The binder, a nanobody, covers a mostly helical surface of a UPF0033 domain-containing protein from Actinomycetota. Two stretches of helix make up this patch, which mixes nonpolar side chains with charged ones.

Target sequence: MATELDCRGKRCPLPIIELSKKIKESELGQEVLLLSDDPATAADLTAWARMTGNEFKVISTDNFLITKSN

Starting nanobody: QVQLQESGGGLVQAGGSLRLSCATSTHLSDGYAIAWFRQAPGKEREFVAVLFLGIDIADYANSVKNRFTISRDNAKNTVYLQMNSLKPEDTAVYYCAARYGFSGFHRPESYDNWGQGTQVTVSS

The predicted pose of the binder on its target:
């Protein structure tokens, strides 16, 4: 089950900072549903996921599913 | 507007090590990126390394991966670039730069705040 992290209304990079903190406290395989409406979110997530070894998928507009893979 | 000052450059033999410092005039909050770029004569500035404040994650150009390490002291106003196993092709003026935000961090044009540069010369 995914934990919801609602960052709508926050500007990048703040949603990624909050996501990163949540993922650090999570167990491998745990999923986080990030809600973020800043248009830079997908670009920031792409960089973050590559640098950290985690994965994400775009579910729908402003909705991103992150899986702790590392 | 934050001011940046590099130090620690010098002449070193190939295989040697050097540590560069980037002092910032004020504490930079979470969400800032501090990056190192370098420029050899006749070439464009190229990305070397970045540290994302707040998440403490670093990224590196492929040419320096596993040889260079970017870090921040607990003093929080200084970012370091530890350069090991230096090669003559690492010879350049090294610049630190700061920006708020993640995207565009590989691009010099995304940074509005730059230091004056410090020369690193690696002899063979």

Residues are numbered sequentially along each chain, not by an antibody scheme. All structures and changes in binding described here are predicted, not measured.

At the start, the binder's CDR2 lies against the target's I17, S20, K24, R50, M51 and T52, while CDR3 meets P13, I16 and D44. Each candidate makes one swap in the binder and is compared with the best design so far.

## Candidate 1: E109G

With the starting design as the baseline, E109G keeps predicted affinity about level. Neither glutamate nor glycine at this CDR3 position has a lasting contact with the target, so the acidic side chain appears to contribute little. The swap is not kept.

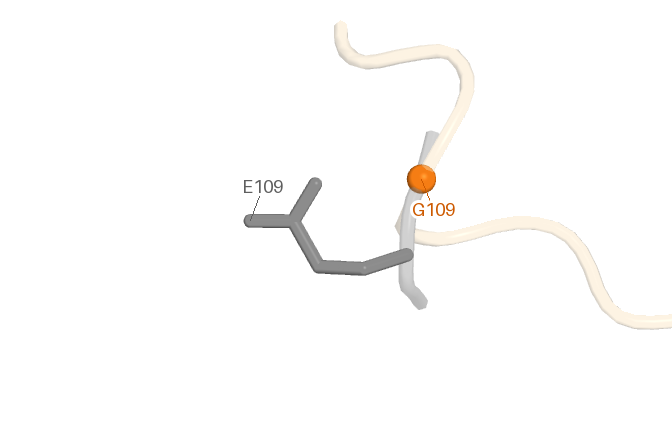
E109G has no target residue near enough to draw; close-ups show the old side chain in gray, the new in orange and target residues in blue. Here and below, any dashes link polar atoms that lie close in one sampled model; the text follows the consensus of the predictions, so the two can differ.

## Candidate 2: R107P

For R107P, predicted binding is much higher. Neither side chain at this CDR3 position steadily touches the target, but contacts shift elsewhere. The binder's I55 gains the target's K21, and its F102 gains A47 and W48 while leaving P13. Proline restricts the backbone and may hold the loop in a shape that packs better. R107P is carried forward.

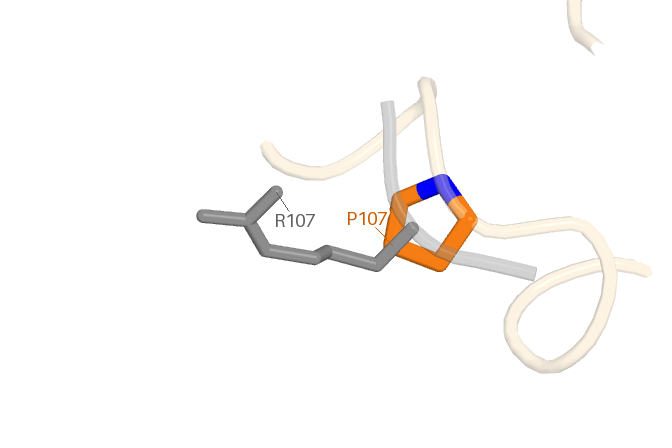
R107P, with no target residue close enough to draw.

## Candidate 3: F102G

If F102G is applied, binding is expected to fall sharply. The CDR3 phenylalanine rests against the target's I16, D44, A47, W48 and M51, whereas glycine only grazes P13 and D44. A new hydrogen bond from the binder's S103 to the target's D44 backbone apparently cannot make up for the uncovered, largely nonpolar surface. F102 stays.

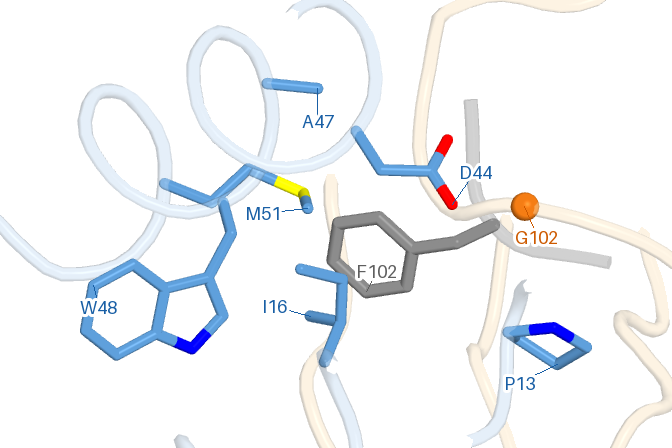
F102G with the target's P13, I16, D44, A47, W48 and M51.

## Candidate 4: I57V

Against the best design so far, I57V loses heavily on predicted affinity. Valine, one carbon smaller, still meets the target's M51 and T52 from CDR2, although the binder's I55 loses K21. A looser fit is plausible, but the contacts do not fully explain so large a drop. I57 stays.

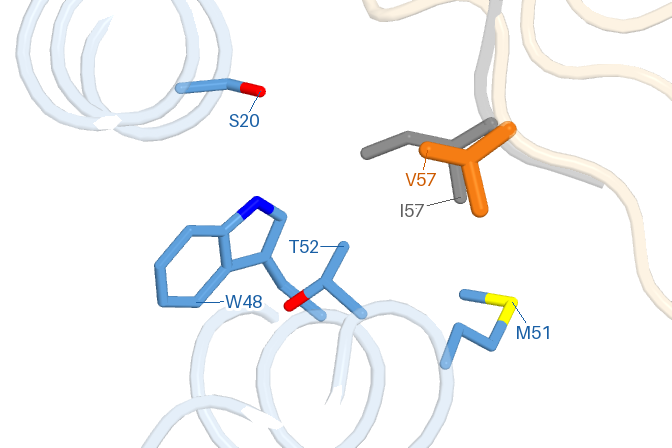
I57V with the target's S20, W48, M51 and T52.

## Candidate 5: A58L

The A58L variant shows essentially unchanged predicted binding. Alanine and leucine at this CDR2 position both just brush the target's M51, so the added bulk seems to find nothing to fill. The swap is not kept.

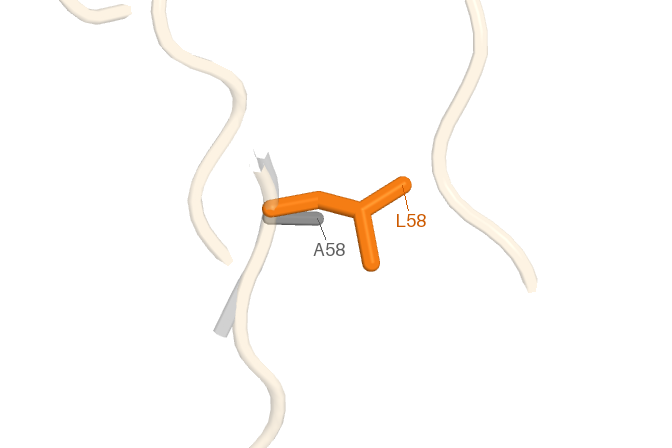
A58L, with no target residue close enough to draw.

## Candidate 6: I57R

The sequence containing I57R is predicted to bind far more loosely. Arginine keeps the target's T52 but gives up M51, and the binder's I55 trades I17 and K21 for W48. A long, charged side chain probably suits the nonpolar methionine poorly. With valine also falling short, this site seems to require both nonpolar character and enough size. I57 stays.

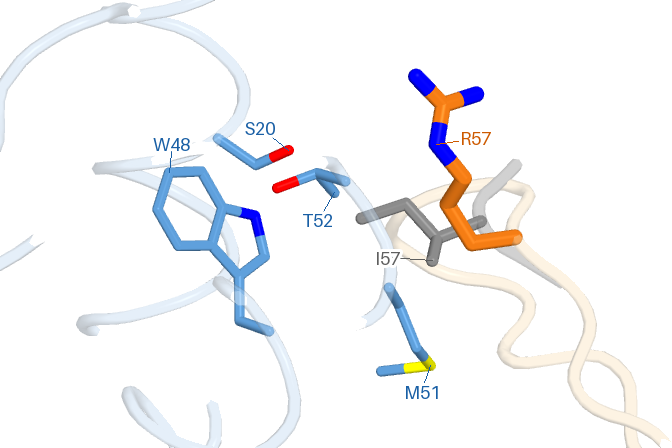
I57R with the target's S20, W48, M51 and T52.

## Candidate 7: F102L

Relative to the best design so far, F102L greatly lowers predicted affinity. Leucine holds the target's I16 and D44 but no longer reaches A47, W48 or M51. The binder's F105 also loses M51, and its I55 loses K21. Being nonpolar seems insufficient without the breadth of the ring. F102 stays.

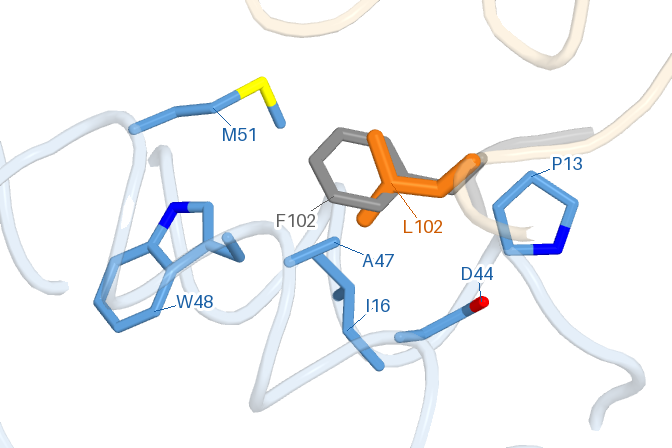
F102L with the target's P13, I16, D44, A47, W48 and M51.

## Candidate 8: G101S

For G101S, predicted binding is higher. Glycine at this CDR3 position grazes the target's P13, and serine lightly touches C12 as well. The binder's F102 regains P13 and leaves A47, while its S103 loses contact with A43 and a backbone hydrogen bond to D44. Serine may steady the loop nearer P13, though these mixed changes leave the cause uncertain. G101S is carried forward alongside R107P.

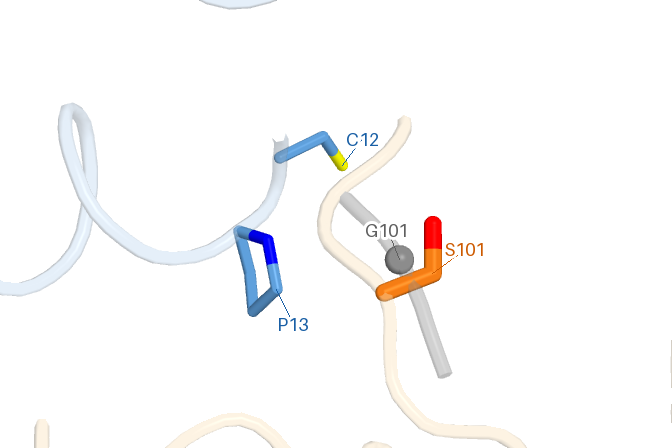
G101S with the target's C12 and P13.

## Candidate 9: F102M

With F102M in the binder, binding is expected to go down steeply. Methionine retains the target's P13 and I16 but loses D44, W48 and M51. Like glycine and leucine, it fails to span the patch, which suggests that a broad, flat ring is what bridges the two helical stretches. F102 stays.

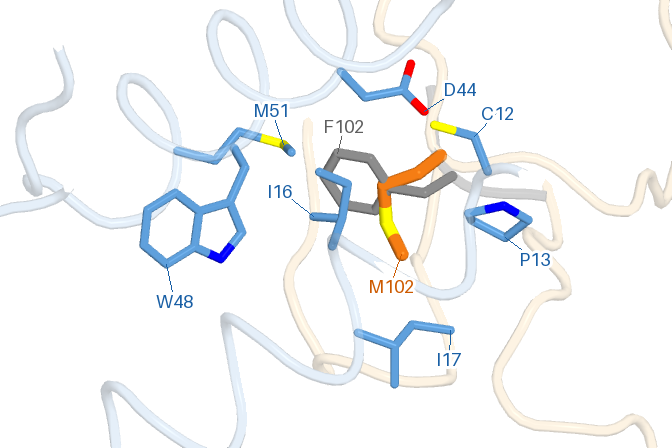
F102M with the target's C12, P13, I16, I17, D44, W48 and M51.

## Candidate 10: D30K

Against the best design so far, D30K loses by a wide margin on predicted affinity. The CDR1 aspartate forms a salt bridge with the target's K21, whereas lysine puts a positive charge beside it. The binder's I55 also loses K21. Replacing attraction with repulsion is the likely cause. D30 stays.

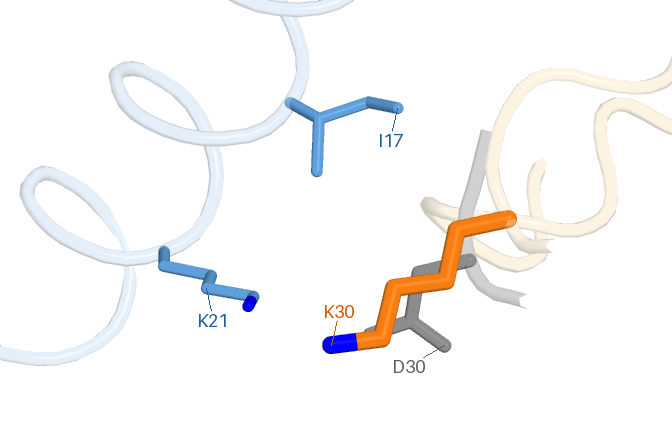
D30K with the target's I17 and K21.

## Candidate 11: I55F

The I55F variant shows much poorer predicted binding. In CDR2, isoleucine nestles against the target's I17, S20 and K21, and its backbone hydrogen-bonds to K24. With phenylalanine, no reliable bound arrangement emerges. The ring may be too bulky for this spot, but there are no new contacts to confirm that. I55 stays.

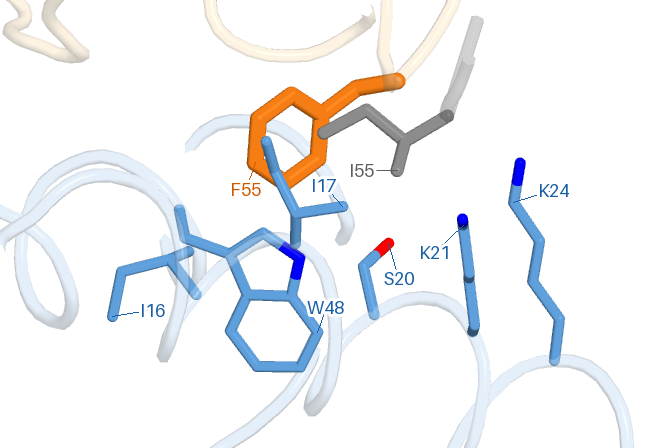
I55F with the target's I16, I17, S20, K21, K24 and W48.

## Candidate 12: Y100T

The sequence containing Y100T is expected to bind much less tightly. The CDR3 tyrosine lies against the target's P13, and aromatic rings often pair well with proline. Threonine is probably too small to do the same, although the modelled complex is too uncertain to show it. Y100 stays.

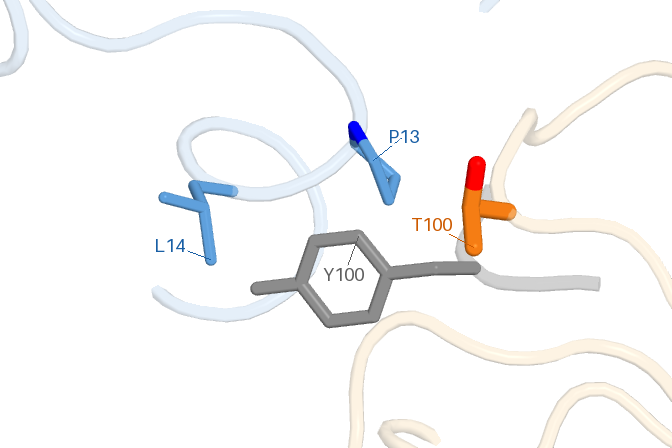
Y100T with the target's P13 and L14.

## Candidate 13: Y100R

Taking the best design so far as the baseline, Y100R sharply lowers predicted affinity. The binder again has no dependable placement on the target. Arginine is large but flexible and charged, so size alone seems unable to replace the ring against the target's P13. Y100 stays.

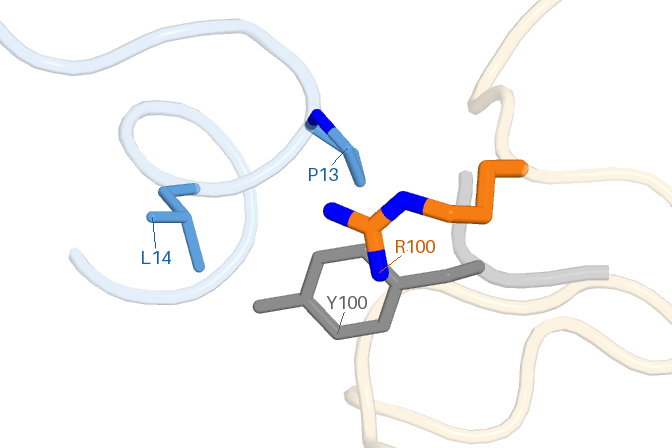
Y100R with the target's P13 and L14.

## Candidate 14: S103Y

For S103Y, predicted binding is far lower. This CDR3 serine only skims the target's D44 and M51, and tyrosine leaves the docking unresolved. A light contact need not mean spare room: the ring might crowd the target or distort the loop. S103 stays.

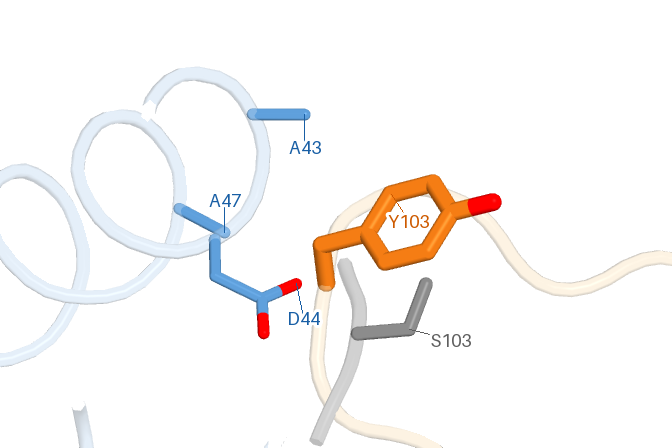
S103Y with the target's A43, D44 and A47.

## Candidate 15: Y100G

If Y100G is applied, binding is expected to drop markedly. Glycine removes the side chain that covers the target's P13, and no trustworthy complex results. Small, charged and absent side chains all fare alike here, pointing to a need for the ring, whether for contact or for loop shape. Y100 stays.

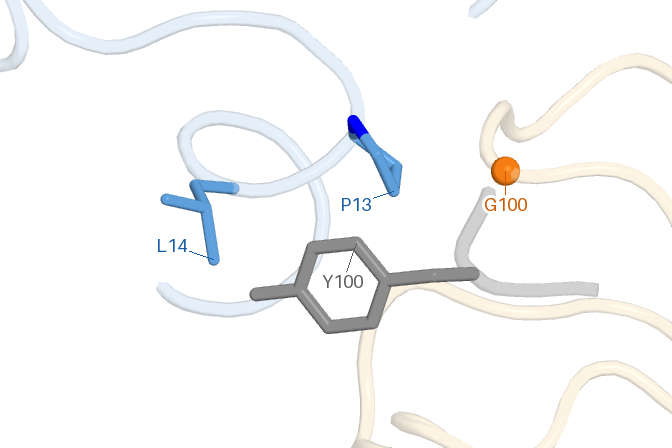
Y100G with the target's P13 and L14.

## Candidate 16: D59S

Against the best design so far, D59S loses a great deal of predicted affinity. The CDR2 aspartate forms a salt bridge with the target's R50 and leans on M51; the shorter, neutral serine holds neither. The binder's S103 gains hydrogen bonds to the target's D44, but these apparently do not offset the lost charge pair and packing. D59 stays.

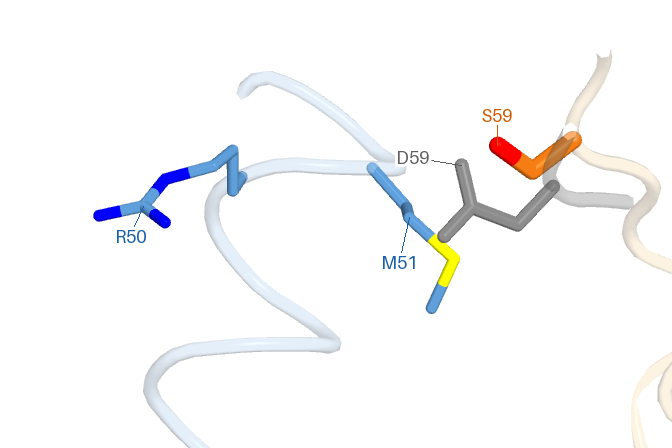
D59S with the target's R50 and M51.

## What the target asks of a binder

The best design overall carries R107P and G101S and is predicted to bind far better than the start, with a confidently modelled interface.

Final nanobody: QVQLQESGGGLVQAGGSLRLSCATSTHLSDGYAIAWFRQAPGKEREFVAVLFLGIDIADYANSVKNRFTISRDNAKNTVYLQMNSLKPEDTAVYYCAARYSFSGFHPPESYDNWGQGTQVTVSS

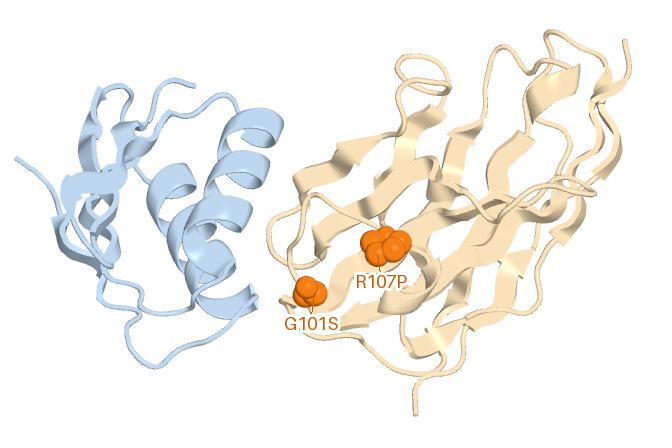
The final complex, with the target in pale blue, the binder in pale orange and the side chains changed from the start as orange spheres.

The predictions favor aromatic rings in CDR3: Y100 against the target's P13, and F102 spanning P13, I16, D44, W48 and M51. In CDR2 they favor isoleucine at 55, against I17, S20 and K21, and at 57, against M51 and T52. The binder's F52 also covers M51 but is untested. Acidic residues at binder positions 30 and 59 complement the target's K21 and R50.

Proline at 107 and serine at 101 are favored too, probably for shaping CDR3, since neither makes substantial contact itself. Positions 58 and 109 tolerate the swaps tried.

The predictions argue against removing the rings at 100 or 102, adding aromatic bulk at 55 or 103, shortening or charging 57, placing a positive charge beside the target's K21, and giving up the salt bridge to its R50.